# Tuning a minibinder against bacterial spermidine synthase

The target is bacterial spermidine synthase.

Target sequence: MKAQIYNWHGWCGETEPDRLRAYYLEALAACGFKVLRIAEHYFTPQGYTALFLLAESHFAIHTFPEHSRTYLELSSCVPLPFARFTADFTADTTPNP

Starting binder: SSERLKRLAEILEAHGEQILKASGRIYPGVNDEELERQKREKWQEFVARLEELLADENATEEDFEDAFLDFAMEIMKLVHDEDVKLNQ

Folding the sequences together gives this model.
């Protein structure tokens, strides 16, 4: 039986990797997610990707500093922490450009 | 247990499908038959790796998680590289 996945995605104006990683690590924990692993990669000439593996979920950060924006995505098999995340909309600490 | 690992593999496969969908949302201008072939090849390798791990009595949950993270990052590298090429 295939797992049911809830999906949220959006954009924000923050592009600094350390700020994004720290903010979403705390935000996901506050919603009830447990972060198991983080994989990250810095692209050339620019751009950063982080993949947070959560228990039965994943969260992704993809930065585009050349466009002053960041793509964010939460895919989750667990509905209550997901609903808490989407209700809070914790993505944007700065306005989109 | 074997049943716990089977459920983990099912969950990770479903998240792999989400990675493929995200790759199309993030880079919408890179609709290329060759790129889709490369994504399909990576997907097939990922599914085959999960099957290998399910048959391996020494496999751990970390092995399954590594397989997913490697797959997801390879997909993102593929679409990033194509985007750079098309925007140069």

All structures and binding effects here are computed predictions, not measurements.

## Ala14Leu + Ala22Gly + Met73Ser

Q: What does Ala14Leu + Ala22Gly + Met73Ser do to the starting design?

A: The modelled interface deteriorates. Met73, on binder helix 3, lies across target Ala39, Glu40, His41, Thr49 and Leu51, a patch serine hardly reaches. Leu14 shifts from target Ile5 to Ala3, and position 22 stays peripheral. Lost packing is a plausible cause, though no mutation is isolated. The start remains the incumbent.

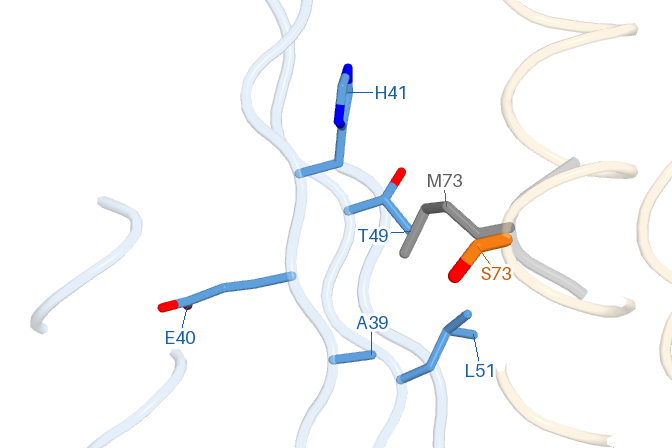
Met73Ser beside target Ala39, Glu40, His41, Thr49 and Leu51, with the old side chain gray, the new one orange and target residues blue. Only one of the repeated predictions is pictured each time, with dashes for its possible hydrogen bonds; only those that persist from model to model count as bonds in the text.

## Gln18His + Arg25His + Glu62Gln

Q: How does Gln18His + Arg25His + Glu62Gln compare?

A: It scores below the incumbent. On helix 1, His18 trades glutamine's hydrogen bond with target Asn7 for one with Glu73. In the binder's loop, His25 rests on target Tyr71 but loses arginine's salt bridge to Glu73, perhaps a poor exchange. Position 62 stays marginal.

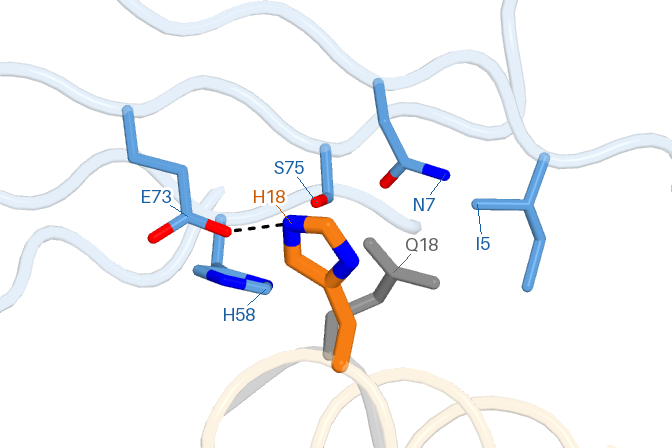
Gln18His with target Ile5, Asn7, Glu73 and Ser75.

## Glu10Ala

Q: What follows from Glu10Ala?

A: The prediction is essentially unchanged, so the incumbent stays. This helix 1 glutamate only grazes target Met1, leaving alanine little to lose.

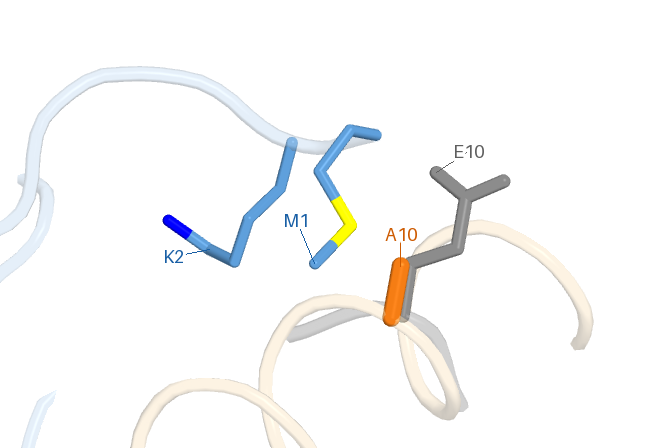
Glu10Ala near target Met1 and Lys2.

## His15Gln

Q: What is the effect of His15Gln?

A: It is predicted to strengthen binding and becomes the incumbent. Histidine, on helix 1, hydrogen-bonds to target His58 and the Glu56 backbone. Glutamine bonds to both the side chain and backbone of His58, and to Ser75. Its flexible amide, able to donate and accept hydrogen bonds, may fit these polar strand residues better than a ring.

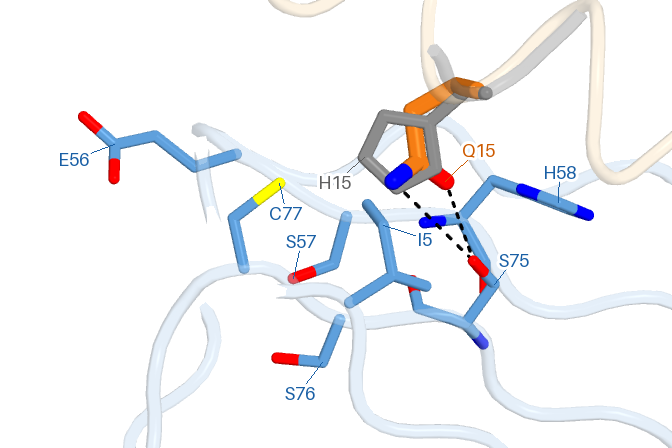
His15Gln among target Glu56, Ser57, His58 and Ser75.

## Arg25Leu + Phe68Tyr + Lys77Tyr

Q: How does Arg25Leu + Phe68Tyr + Lys77Tyr fare?

A: The modelled interaction gets much weaker. Leu25 loses arginine's hold on target His9, Tyr71 and Glu73. On helix 3, Tyr68 leaves target Leu53 and His58 for Leu51, while Tyr77 keeps Phe43 but loses His41. Any of these could contribute, and none is kept.

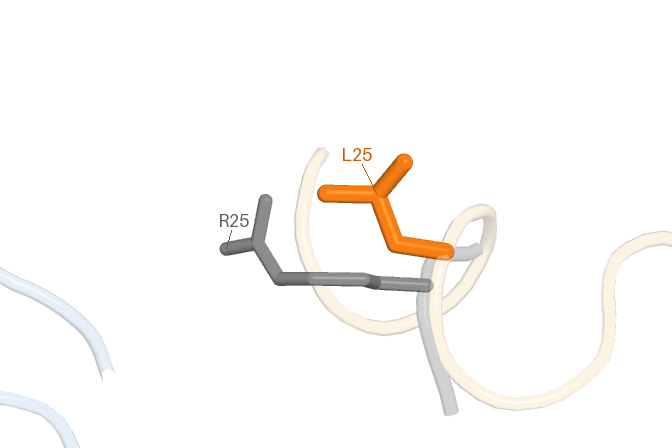
Arg25Leu, with the old binder laid onto the new pose and no target residue close enough to draw.

## Leu69Phe

Q: What happens with Leu69Phe?

A: The design is predicted to bind more weakly and is dropped. The helix 3 ring keeps leucine's contacts with target Arg37, Ala39 and Leu53 and adds Leu51, but binder Arg25 stops packing against target Tyr71. The extra bulk may nudge the binder out of position, though the contacts do not settle it.

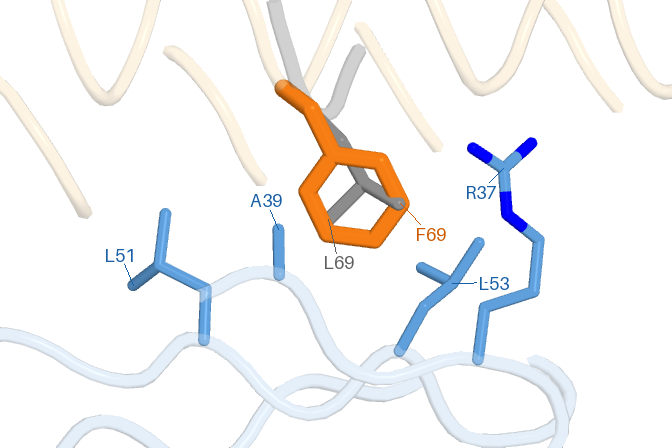
Leu69Phe against target Arg37, Ala39, Leu51 and Leu53.

## Gln38Lys

Q: Does Gln38Lys change anything?

A: It scores level with the incumbent and is not adopted. Neither side chain at this helix 2 position makes lasting contact with the target.

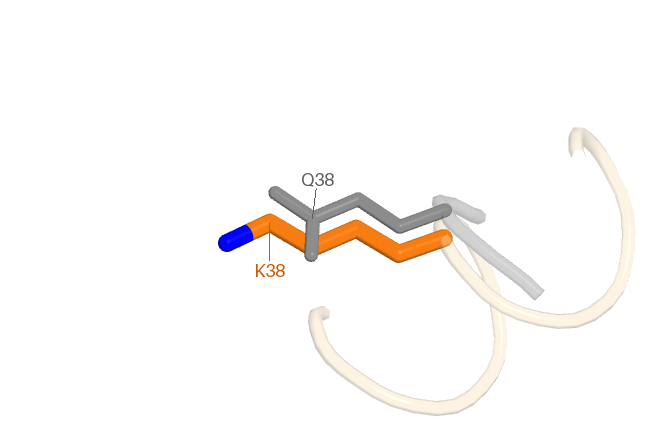
Gln38Lys, with no target residue close enough to draw.

## Gln18Val + Phe68Tyr + Val84Ser

Q: What comes of Gln18Val + Phe68Tyr + Val84Ser?

A: The modelled interface deteriorates sharply, and the incumbent stands. Val18 cannot make glutamine's hydrogen bond to target Asn7, and Ser84 lets go of target Pro45. Tyr68 gains a hydrogen bond to target His58, while binder Gln15 loses its bond to that residue's backbone. A disturbed polar network may be responsible.

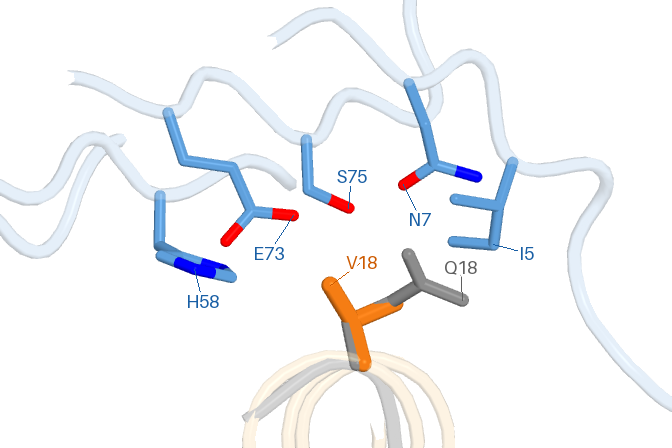
Gln18Val with target Ile5, Asn7, His58 and Ser75.

## Glu33Ala

Q: Where does Glu33Ala leave the design?

A: Predicted binding holds steady, as does the incumbent. Position 33 sits on helix 2, with no steady target contact before or after.

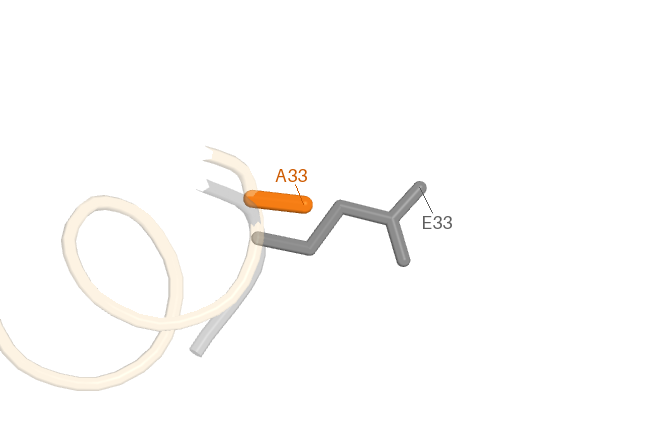
Glu33Ala, with no target residue in drawing range.

## Asp66Met

Q: What does Asp66Met do?

A: The modelled interface is about as good as before, and the mutation is not kept. Methionine gives up the helix 3 salt bridge to target Arg37, while binder Glu62 now packs against that arginine. The bridge appears dispensable.

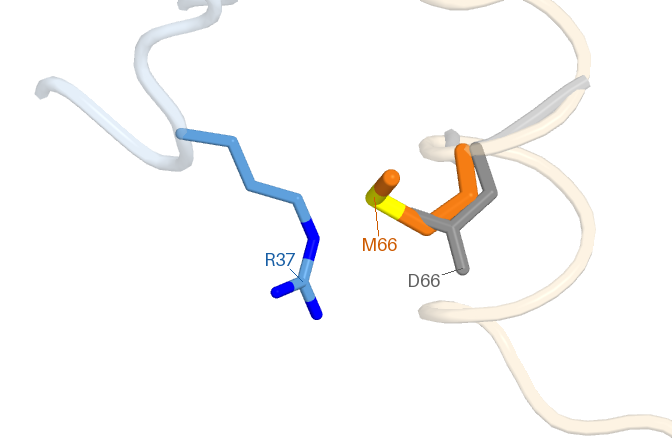
Asp66Met beside target Arg37.

## Met76Phe

Q: How does Met76Phe perform?

A: It scores about the same, leaving the incumbent in place. The helix 3 ring keeps methionine's contact with target His62 and adds Leu51, while binder Arg25 loses packing on target Tyr71. The gain and loss may cancel.

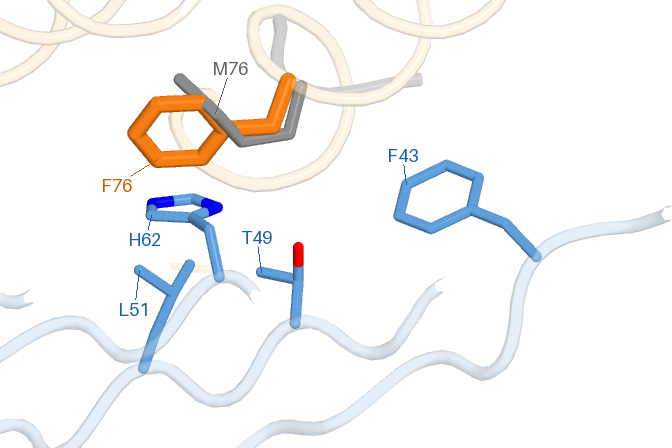
Met76Phe with target Phe43, Thr49, Leu51 and His62.

## Ala72Ile

Q: What is the result of Ala72Ile?

A: It is predicted to weaken binding greatly and is discarded. On helix 3, alanine just brushes target Leu51, whereas isoleucine packs against it. Elsewhere, binder Arg25 loses its Glu73 salt bridge and Tyr71 packing, and binder Gln18 leaves target Ser75. The branched side chain probably acts as a wedge.

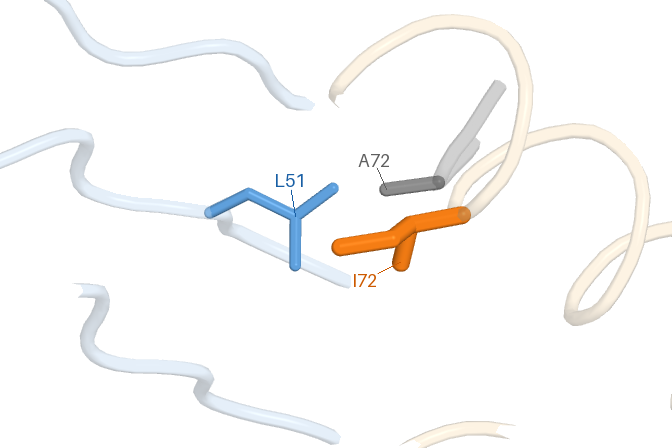
Ala72Ile facing target Leu51.

## Arg7Gln + Arg25Leu + Leu69Ala

Q: How does Arg7Gln + Arg25Leu + Leu69Ala measure up?

A: It scores far below the incumbent. The arginine replacements remove salt bridges from helix 1 to target Glu56 and from the loop to target Glu73. Ala69 gives up leucine's packing on target Arg37, Ala39 and Leu53. Binder Gln18 also loses its contacts, so the cost cannot be assigned to one mutation.

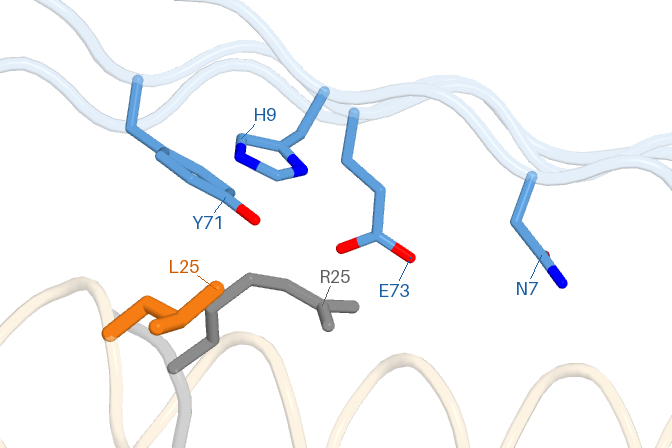
Arg25Leu near target Asn7, His9, Tyr71 and Glu73.

## Glu65Pro

Q: What happens on introducing Glu65Pro?

A: The modelled interaction barely changes, and the incumbent stays. Proline often disrupts helices, but at this helix 3 position it packs against target Leu53 as glutamate does.

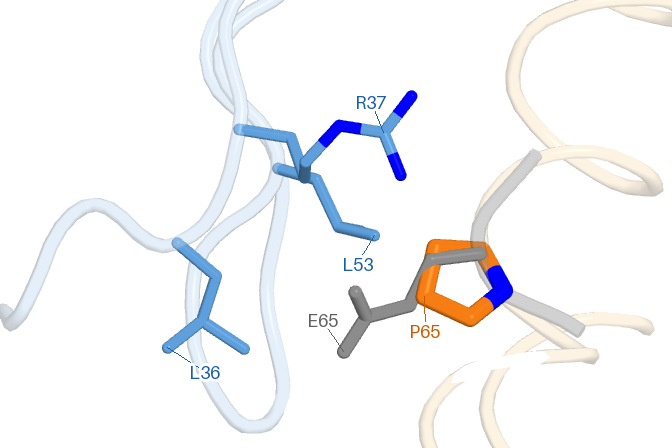
Glu65Pro beside target Leu36, Arg37 and Leu53.

## Ala14Leu + Ile26Glu + Met76Phe

Q: What does Ala14Leu + Ile26Glu + Met76Phe bring?

A: The modelled interface improves, and all three mutations enter the incumbent. Phe76 extends from target His62 to Thr49 and Leu51. In the loop, Glu26 keeps isoleucine's contacts with target Phe64 and Tyr71 but loses His62. Leu14 only skims target Ala3 and Ile5. Since Met76Phe alone is neutral, the gain presumably needs another of these mutations, but the contacts do not reveal which.

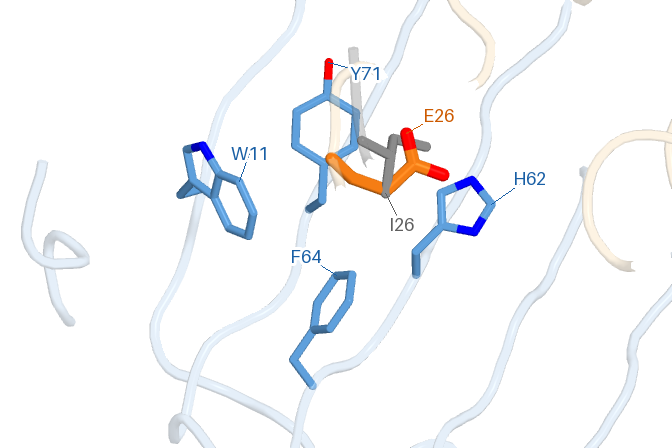
Ile26Glu with target Trp11, His62, Phe64 and Tyr71.

## Glu62Asp

Q: What difference does Glu62Asp make?

A: Predicted binding stays about level, so the incumbent is retained. Both acids sit on helix 3 at the fringe of target Arg37, where length seems to matter little.

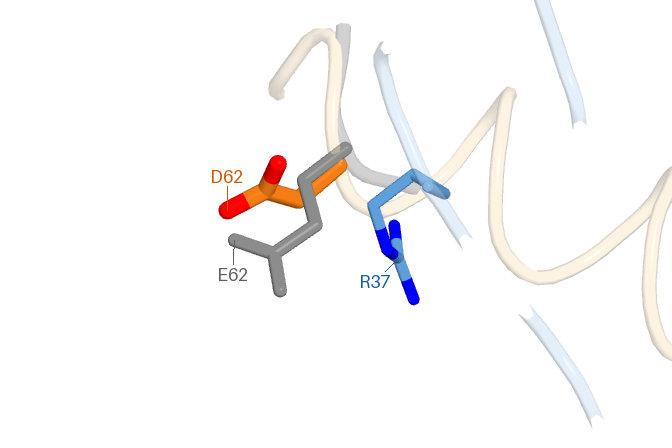
Glu62Asp near target Arg37.

## Gln15His + Ala22Arg + Phe76Ile

Q: How does Gln15His + Ala22Arg + Phe76Ile turn out?

A: The design is predicted to bind far more weakly and is set aside. His15 touches more of the target but swaps the His58 backbone bond for one to Glu56, undoing an earlier favorable step. Arg22 adds a salt bridge to target Glu73, Ile76 loses target Leu51, and binder Phe68 leaves target His58. The reversal probably contributes, though it may not act alone.

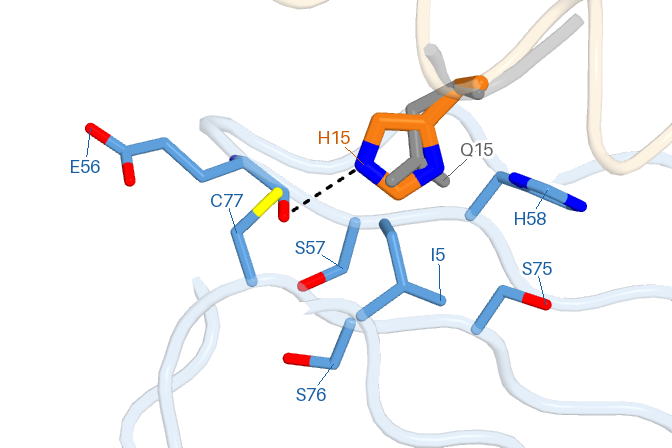
Gln15His among target Glu56, Ser57, His58, Ser75 and Cys77.

## The resulting design

The best design carries Ala14Leu + His15Gln + Ile26Glu + Met76Phe. It scores far above the start, and its interface is predicted with confidence.

Final binder: SSERLKRLAEILELQGEQILKASGREYPGVNDEELERQKREKWQEFVARLEELLADENATEEDFEDAFLDFAMEIFKLVHDEDVKLNQ

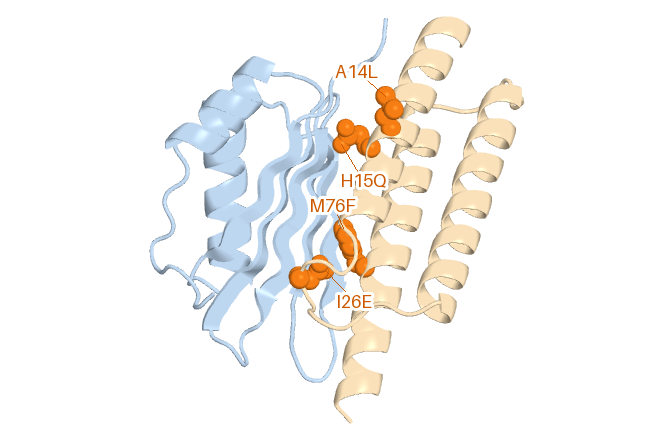
The final complex, with the target pale blue, the binder pale orange and side chains that differ from the start as orange spheres.

## What this target wants

The predictions favor polar partners on helix 1 and the loop. Gln15, hydrogen-bonded to target His58, has the clearest support. Gln18 reaches target Asn7, and Arg25 pairs with target Glu73. Every variant replacing Gln18 or Arg25 scores lower, though always with other mutations present. Binder Glu26 and Tyr27 lie against target Phe64.

On helix 3, the models favor fitted hydrophobic side chains: Phe68, Leu69, Met73 and Phe76 cover the strand surface around target Ala39, Thr49, Leu51 and Leu53. Binder Lys77 and His80 extend the contact to target Phe43.

The predictions argue against Ile72 and Phe69, which add local contact yet score lower. Tyr68, Ala69 and Ser73 are also suspect, although they appear only in combinations. Binder positions 10, 33, 38, 62, 65 and 66 tolerate the substitutions tried without predicted gain.